Q: The target is a reverse transcriptase RNase H-like domain-containing protein from Sesamum: MKSYLMKPPVLVAPIHGRHLILYVAAQESSVGILLAQKNDEGKENSVYYLSRTMTPNELKYSPIEKLCLALIFAIQKLKHYFQSHSIHLVSKANPLKYVMTKPILLDRLARWYLQLQ

The starting antibody Fv, with each chain numbered sequentially, is: VH: EVQLQESGPSLVKPSQTLSLTCSVTGDSIKNFRWSWIRKFPGNKLEYMGYILYYGITFYHPSLKSRISITRDTSKNQYYLQLNSVTTEDTATYYCASNYGDVWGAGTTVTVSS VL: DIVLTQSPATLSVTPGDSVSLSCRASQSVSSYLHWYQQKSHESPRLLIKYASTLASGIPSRFSGSGSGTDFTLSINSVETEDFGMYFCQQDYENPYTFGGGTKLEIK

Computed backbone of the complex, before any changes:
Amino acid sequence: MKSYLMKPPVLVAPIHGRHLILYVAAQESSVGILLAQKNDEGKENSVYYLSRTMTPNELKYSPIEKLCLALIFAIQKLKHYFQSHSIHLVSKANPLKYVMTKPILLDRLARWYLQLQ
Amino acid sequence: EVQLQESGPSLVKPSQTLSLTCSVTGDSIKNFRWSWIRKFPGNKLEYMGYILYYGITFYHPSLKSRISITRDTSKNQYYLQLNSVTTEDTATYYCASNYGDVWGAGTTVTVSS
Amino acid sequence: DIVLTQSPATLSVTPGDSVSLSCRASQSVSSYLHWYQQKSHESPRLLIKYASTLASGIPSRFSGSGSGTDFTLSINSVETEDFGMYFCQQDYENPYTFGGGTKLEIK
């Protein structure tokens, strides 16, 4: 998990032809995503970030269900990034295996790699 | 007030497919988790699986090859299909809402020749 | 799979007694542990959600405590309508599982 809670990250345009790193996290009442990419010096730059408050019904979901919610949120908001780059997903658990049971939710053109934290 | 009602056959022959419907009133099935749970003779409960937002499904690993849970949001109904049943599938089948705060009355299904 | 072990299997009491039912998980379920009552020929009824939150319409004589692996359902002054089966259930990790149950019966 990136530690940027004290300051908003500086956003940088992505470099074409280079994979993106997607971090997803679920808190008690919110889901958050951070899209990043390593620059030529190997440092991770923030490309985009989003968060949203969960609805009352969503607050009752299990940890993995909340994490799936975060991944779907990212897919819906960042689809154009996923169509043009390979995605390295960083997550505490594997939401991909559940979301992939509905291929229509995932763009079949996107390439996904999972990295567990 | 949320209400759930199971419907389907009470007798199914071995090797056939068991198909059940849960009709939901008082809330939309688009959100939440909507579950199928069964109780075997002898009071053992099994959480068979559920359907979640966007139609994402979670199944008990022991049933994964035989179970299908689907939904029709326009009818506000969700469904259980269990293929290749045996007598060991004889149970009372319940549909249940998100945290089990509302359950259907249950339907007893006997698998017998 | 997370195994939930309930004890005792059977508890015989007189109305007015106070009792505690145990549920132990084989690994942490945090507070994602729920308690149900099931009487003969009825559907399960949710009593306690998230270890300690009383479900809507449930009498205050029911309470729950615990987190992680050790959980307790308490009934203060058992009433005649309380006899039946009690199950714990976890929804922390798939597959979700139930305990084997505790039968609360009249002495």
């Amino acid at each position: 998990m990136k530690s940027y809670l004290m300051k908003p990250p500086v956003l940088v345009a992505p470099i074409h032809g280079r994979h993106l790193i997607l971090y997803v996290a679920a808190q008690e009442s919110s889901v958050g995503i951070l899209l990043a990419q390593k620059n030529d010096e190997g440092k991770e730059n923030s490309v985009y970030y989003l968060s949203r408050t969960m609805t009352p019904n969503e607050l009752k979901y299990s940890p993995i269900e909340k994490l799936c919610l975060a991944l779907i949120f990212a897919i819906q908001k960042l689809k154009h990034y996923f169509q043009s780059h390979s995605i390295h997903l960083v997550s505490k658990a594997n939401p991909l295996k559940y979301v992939m049971t509905k291929p229509i939710l995932l763009d079949r053109l996107a390439r996904w790699y999972l990295q567990l934290q | 007030e949320v209400q759930l009602q199971e419907s389907g056959p009470s007798l199914v022959k071995p090797s056939q497919t068991l198909s059940l419907t849960c009709s939901v009133t008082g809330d939309s099935i688009k959100n939440f988790r909507w579950s199928w749970i069964r109780k075997f003779p002898g009071n053992k409960l099994e959480y068979m699986g559920y359907i979640l937002y966007y139609g994402i499904t979670f199944y008990h690993p022991s049933l994964k090859s035989r179970i299908s849970i689907t939904r029709d949001t326009s009818k506000n109904q969700y469904y259980l299909q269990l293929n290749s049943v045996t007598t060991e599938d004889t149970a009372t089948y319940y549909c249940a809402s998100n945290y089990g705060d509302v359950w259907g009355a249950g339907t007893t299904v006997t698998v017998s020749s | 799979d997370i195994v939930l072990t309930q004890s005792p299997a059977t508890l015989s009491v007189t109305p007015g007694d106070s009792v505690s039912l145990s549920c132990r998980a084989s690994q942490s379920v945090s507070s994602y542990l729920h308690w149900y009552q099931q009487k003969s020929h009825e559907s399960p009824r949710l009593l306690i959600k998230y270890a300690s939150t009383l479900a809507s319409g449930i009498p205050s004589r029911f309470s729950g405590s615990g987190s992680g692996t050790d959980f307790t359902l308490s009934i203060n002054s058992v009433e005649t309508e309380d006899f039946g089966m009690y199950f714990c259930q976890q929804d922390y990790e798939n597959p979700y599982t139930f305990g084997g149950g505790t039968k609360l019966e009249i002495k």

A: All structures and outcomes here are computed predictions, not experimental measurements.

Q: Does heavy-chain N31S hurt binding?

A: Yes, it hurts predicted binding, so the starting design remains the running best. This CDR-H1 asparagine only grazes target Y61, and the shorter serine leaves the complex without a reliable pose. So faint a contact doesn't explain the loss.

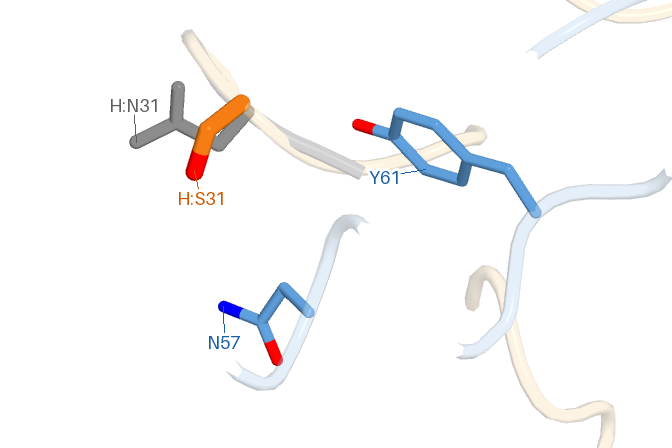
Heavy-chain N31S with target N57 and Y61, showing the old side chain in gray, the new one in orange and target residues in blue. Dashes in these pictures mark polar contacts in a single prediction; the text goes by what most predictions agree on, which may be fewer bonds.

Q: Do heavy-chain Y50W, Y54P and T57S with light-chain D91N make the association less stable?

A: Yes, it is predicted to be far less stable. Beforehand, heavy-chain Y50 hydrogen-bonds to target E65, while heavy-chain Y54 rests on target I72 and hydrogen-bonds to Q76. The other two positions hardly reach the target. The new contacts are uncertain, but losing both tyrosine hydroxyls and constraining CDR-H2 with proline could each contribute.

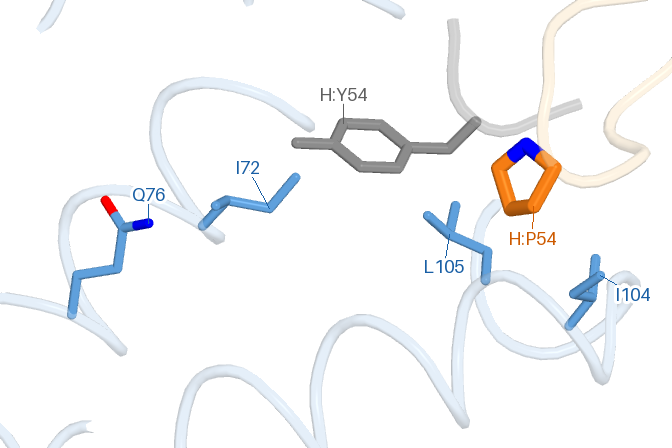
Heavy-chain Y54P with target I72, Q76 and L105.

Q: What is the predicted binding consequence of light-chain Y96F?

A: Improvement. This design becomes the running best. The CDR-L3 tyrosine hydrogen-bonds to target S62 and E65, whereas phenylalanine, lacking the hydroxyl, only brushes E65. Elsewhere, the heavy-chain G55 backbone gains a hydrogen bond to target K102, light-chain Y32 gains one to target K66, and heavy-chain F58 settles against target E65, though heavy-chain I56 leaves target V99. That rearrangement may outweigh the lost bonds.

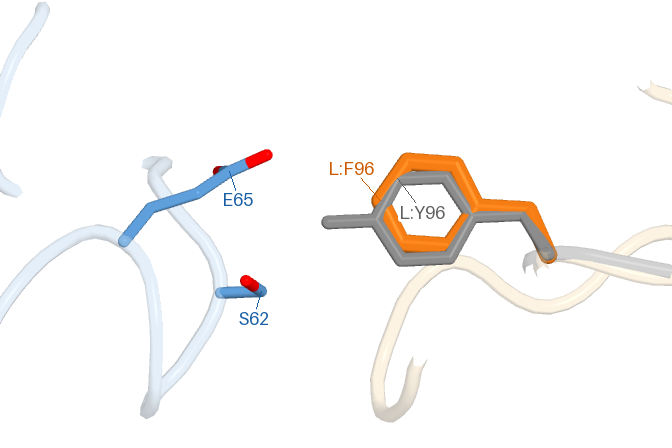
Light-chain Y96F with target S62 and E65.

Q: What's the binding outcome of adding heavy-chain R33Y, Y50V and L52P with light-chain Y50A?

A: A large predicted reduction. In the running best, all three heavy-chain residues meet target E65: R33 through a salt bridge, Y50 through a hydrogen bond and L52 through packing. Light-chain Y50 hydrogen-bonds to the backbone of target K60. No dependable pose emerges, but stripping the glutamate of its partners is a plausible cause.

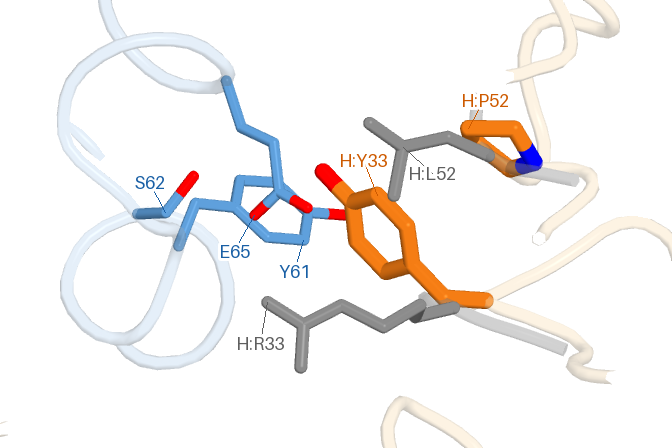
Heavy-chain R33Y and L52P laid onto the earlier design's pose, with target Y61, S62 and E65.

Q: Are heavy-chain F32L, Y50F and Y99A with light-chain Y32L harmful or helpful to the complex?

A: Very harmful, the prediction says. Before mutation, heavy-chain F32 lies against target N57, heavy-chain Y50 bonds to target E65, and heavy-chain Y99 leans on target K60 and Y61. Light-chain Y32 hydrogen-bonds to target K66 and the Y61 backbone. The replacements can't be placed confidently, though each gives up an aromatic ring, a hydroxyl or both, which may loosen the fit.

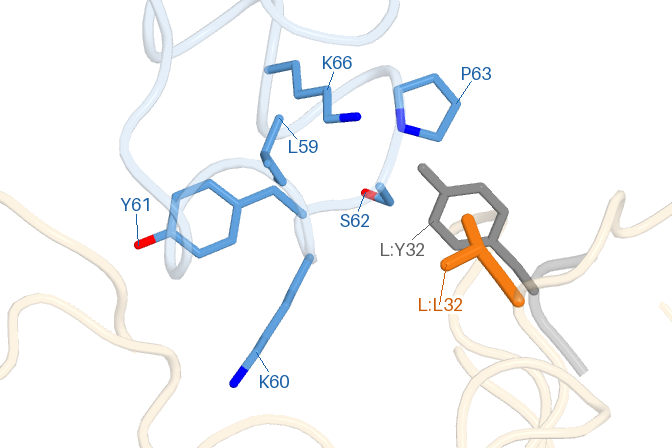
Light-chain Y32L with target Y61, S62, P63 and K66.

Q: Gain, loss or no change from heavy-chain Y54F and I56K with light-chain D91Q and F96E?

A: A large predicted loss, with no clear pose. Heavy-chain Y54F removes the hydroxyl that bonds to target Q76, and I56K puts a charge where isoleucine meets target I72 and Y98. Both light-chain positions previously make only glancing contact, but the new glutamate could repel target E65. These effects can't be separated.

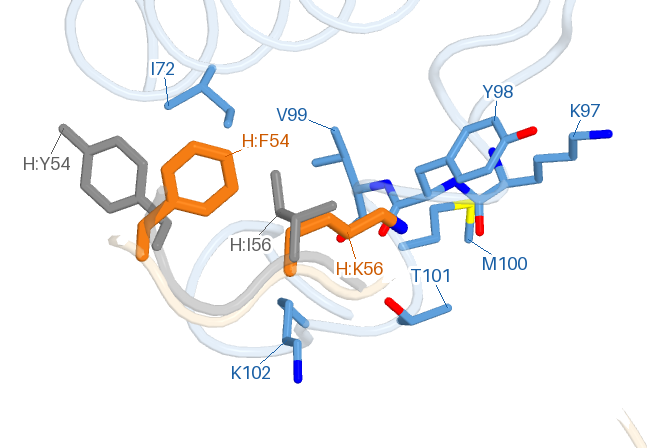
Heavy-chain Y54F and I56K laid onto the earlier design's pose, with target I72, Y98 and K102.

Q: Does heavy-chain F58W hurt binding?

A: Yes, it badly hurts predicted binding. This CDR-H2 phenylalanine sits against target E65 and Y98. Tryptophan's placement is unresolved, but since it is also aromatic, the result suggests that its larger ring doesn't fit.

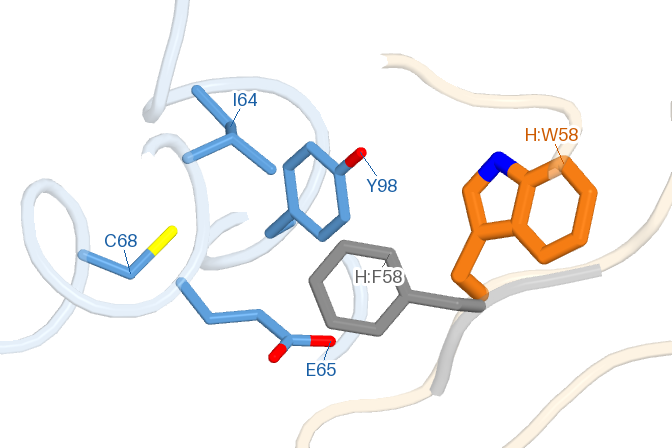
Heavy-chain F58W with target I64, E65, C68 and Y98.

Q: Do heavy-chain G55R, I56V and F58H with light-chain Y50E make the association less stable?

A: Yes, modelled stability falls sharply. In the running best, heavy-chain G55 bonds through its backbone to target K102, heavy-chain I56 and F58 both touch target Y98, and light-chain Y50 contacts target K60. The new geometry is uncertain. Arginine might repel target K102, while valine and histidine offer less hydrophobic surface.

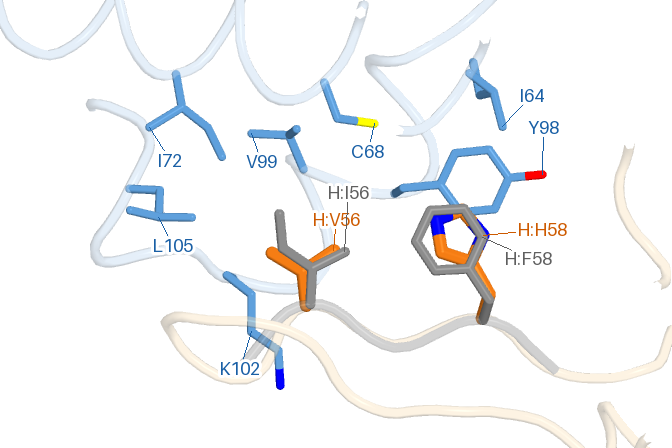
Heavy-chain I56V and F58H laid onto the earlier design's pose, with target I64, I72 and Y98.

Q: How would you sum up heavy-chain Y53F, G55D and I56Y with light-chain D91N?

A: A steep decline in predicted binding. Heavy-chain Y53 nestles among target Y61, C68, L69 and I72, with heavy-chain G55 and I56 reaching target K102 and Y98, respectively. Light-chain D91 merely skims target S62. The mutated design has no trustworthy pose; extra bulk at heavy-chain 55 and 56 could crowd the loop, but no mutation is isolated.

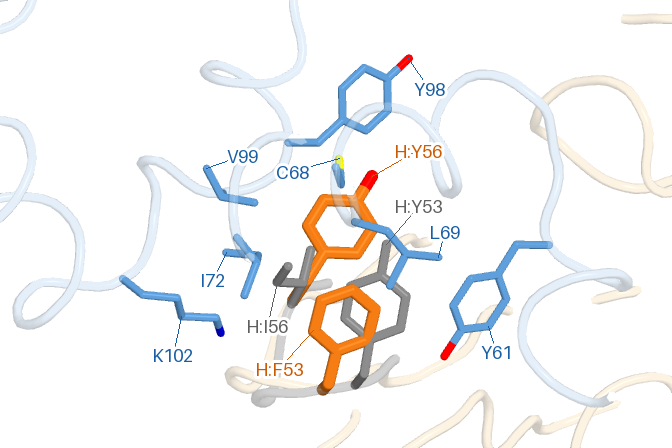
Heavy-chain Y53F and I56Y with target Y61, L69, I72 and Y98.

Q: What's the binding outcome of heavy-chain N31S, Y53I, Y54K and N98V?

A: A large reduction is expected. Neither asparagine has a lasting target contact in the running best, whereas both tyrosines lie on the target helix around I72 and hydrogen-bond to it. The new contacts are unclear, but branched isoleucine and charged lysine may cover that surface less well than flat rings.

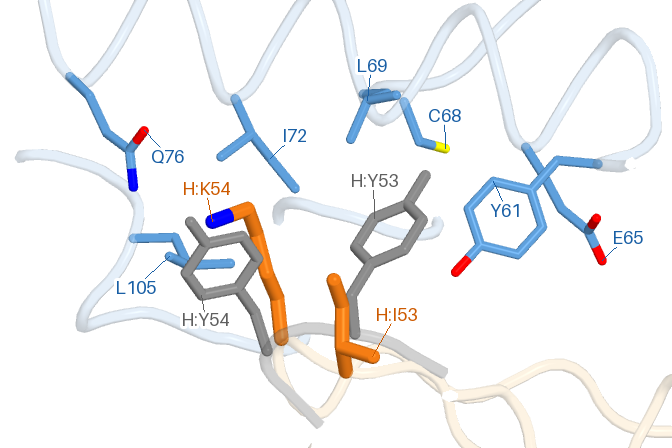
Heavy-chain Y53I and Y54K laid onto the earlier design's pose, with target Y61, L69, I72 and Q76.

Q: Is light-chain F96D harmful or helpful to the complex?

A: Strongly harmful to predicted binding. Phenylalanine only brushes target E65, and the aspartate design has no settled pose. A likely reason is that a hydrophobic ring gives way to a negative charge near that glutamate, which also fits the earlier design containing light-chain F96E.

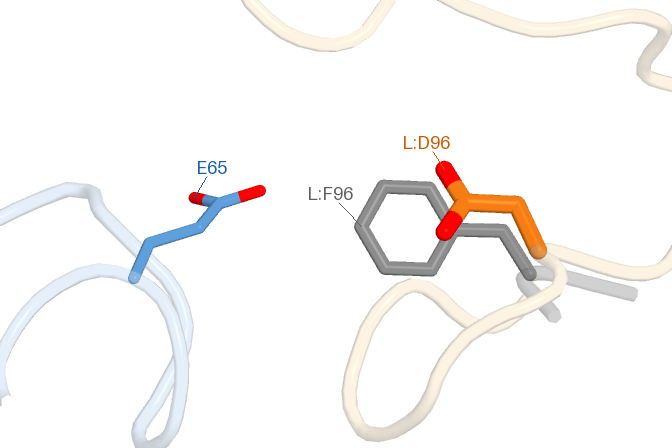
Light-chain F96D with target E65.

Q: Gain, loss or no change from heavy-chain Y53F, Y54L, F58L and Y99R?

A: A large computed loss. The original CDR-H2 rings cover a target patch including L69, I72 and Y98, while heavy-chain Y99 in CDR-H3 touches target K60 and Y61. Without a reliable new pose, the reasons are tentative: the leucines may pack less fully, and arginine may repel target K60.

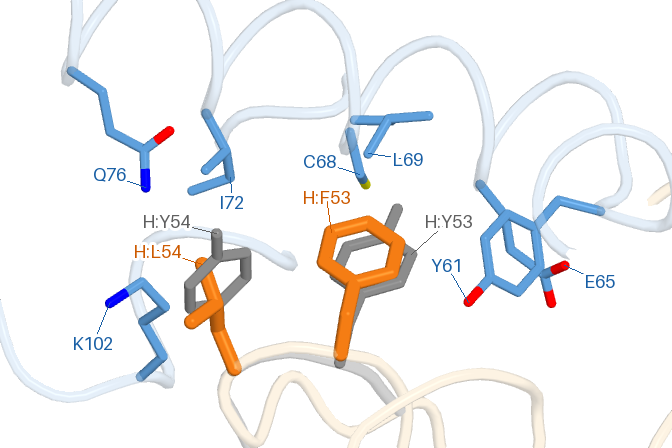
Heavy-chain Y53F and Y54L with target Y61, L69, I72 and Q76.

Q: Do heavy-chain Y53F and N98D with light-chain Y50G and Y92W hurt binding?

A: No, they greatly help predicted binding, and all four join light-chain Y96F in the running best. Heavy-chain F53 keeps its packing against target Y61, C68, L69 and I72, but lacks the tyrosine's hydrogen bonds to the target backbone at E65 and L69. Light-chain W92 rests on target P63, as the tyrosine does. Light-chain G50 gives up contact with target K60, and heavy-chain 98 has no persistent contact either way.

Elsewhere, heavy-chain N31 gains a backbone hydrogen bond to target Y61, and light-chain Y32 now packs against that same residue, while heavy-chain Y99 lets go of target N57 and K60. Phenylalanine may suit its hydrophobic patch, and tryptophan may cover the proline better, but the contacts don't fully explain the gain or single out one mutation.

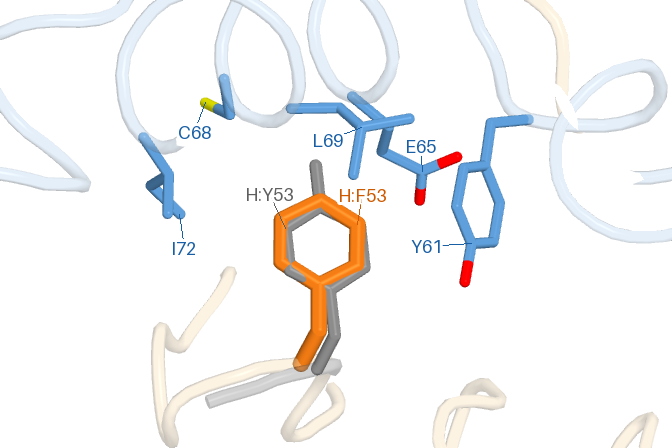
Heavy-chain Y53F with target Y61, C68, L69 and I72.

Q: Does light-chain F96W make the association less stable?

A: Yes, far less stable in the prediction. Phenylalanine still makes only slight contact with target E65, and tryptophan can't be positioned with confidence. Since tyrosine also fares worse than phenylalanine, this position may have little tolerance for extra bulk or polarity.

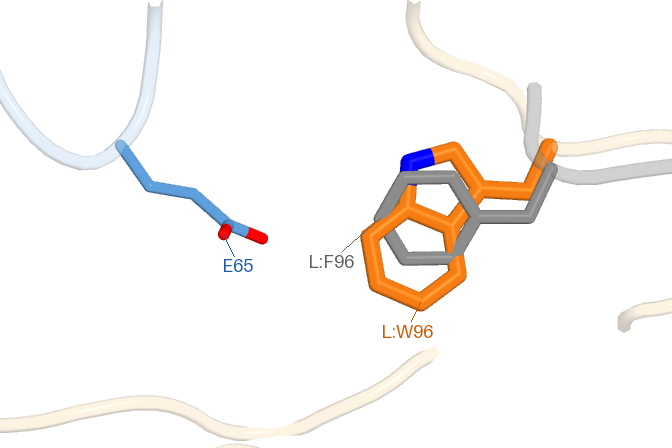
Light-chain F96W with target E65.

Q: Briefly, what is the binding consequence of heavy-chain N31S, F53I and Y54L with light-chain W92Y?

A: A large predicted decline. In the running best, heavy-chain N31 makes backbone hydrogen bonds to target N57 and Y61, and the two heavy-chain rings share target I72, with Y54 also reaching target Q76 and L105. Light-chain W92 covers target P63. The new pose is uncertain, but less aromatic surface and the missing hydroxyl for target Q76 could both matter.

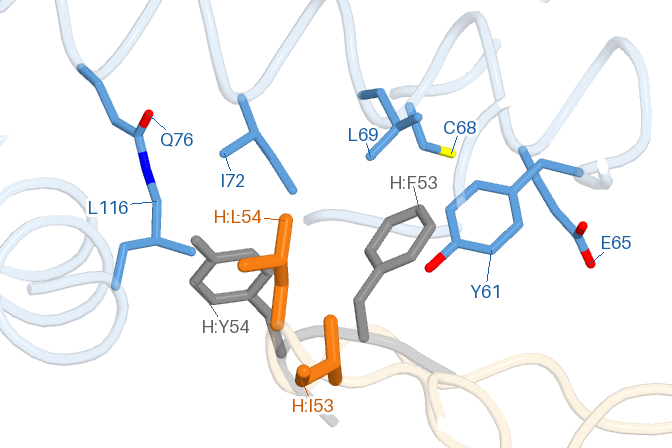
Heavy-chain Y54L and F53I with target Y61, L69, I72 and Q76.

Q: Which design is best overall?

A: The one carrying heavy-chain Y53F and N98D with light-chain Y50G, Y92W and Y96F. It is predicted to bind far better than the start, with moderate confidence in its interface.

Its sequence is: VH: EVQLQESGPSLVKPSQTLSLTCSVTGDSIKNFRWSWIRKFPGNKLEYMGYILFYGITFYHPSLKSRISITRDTSKNQYYLQLNSVTTEDTATYYCASDYGDVWGAGTTVTVSS VL: DIVLTQSPATLSVTPGDSVSLSCRASQSVSSYLHWYQQKSHESPRLLIKGASTLASGIPSRFSGSGSGTDFTLSINSVETEDFGMYFCQQDWENPFTFGGGTKLEIK

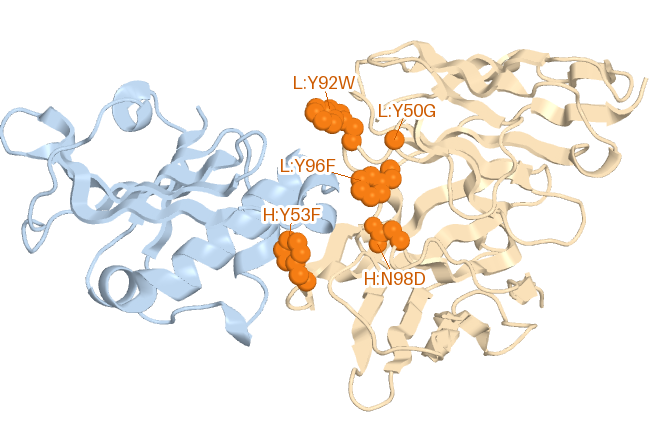
The whole final complex, with the target pale blue, the binder pale orange and side chains that differ from the start as orange spheres.

Q: What does this target want from a binder?

A: The predictions favor surrounding target E65 with a positive charge, a hydrogen-bond donor and nonpolar packing, supplied by heavy-chain R33, Y50 and L52. They also favor a hydrophobic CDR-H2: heavy-chain F53 against target Y61, C68, L69 and I72, heavy-chain I56 against target C68, and heavy-chain F58 against target E65 and Y98. Heavy-chain Y54 adds a ring with a hydroxyl for target Q76.

Aromatic light-chain residues complete the interface, with Y32 reaching target Y61 and K66, and W92 on target P63. Most of these preferences are inferred from contacts and combined mutations.

Single mutations give firmer support to asparagine at heavy-chain 31 and phenylalanine at heavy-chain 58 and light-chain 96. The predictions disfavor tryptophan at either phenylalanine, an acidic side chain at light-chain 96, and combinations that strip away the CDR-H2 rings or the partners of target E65.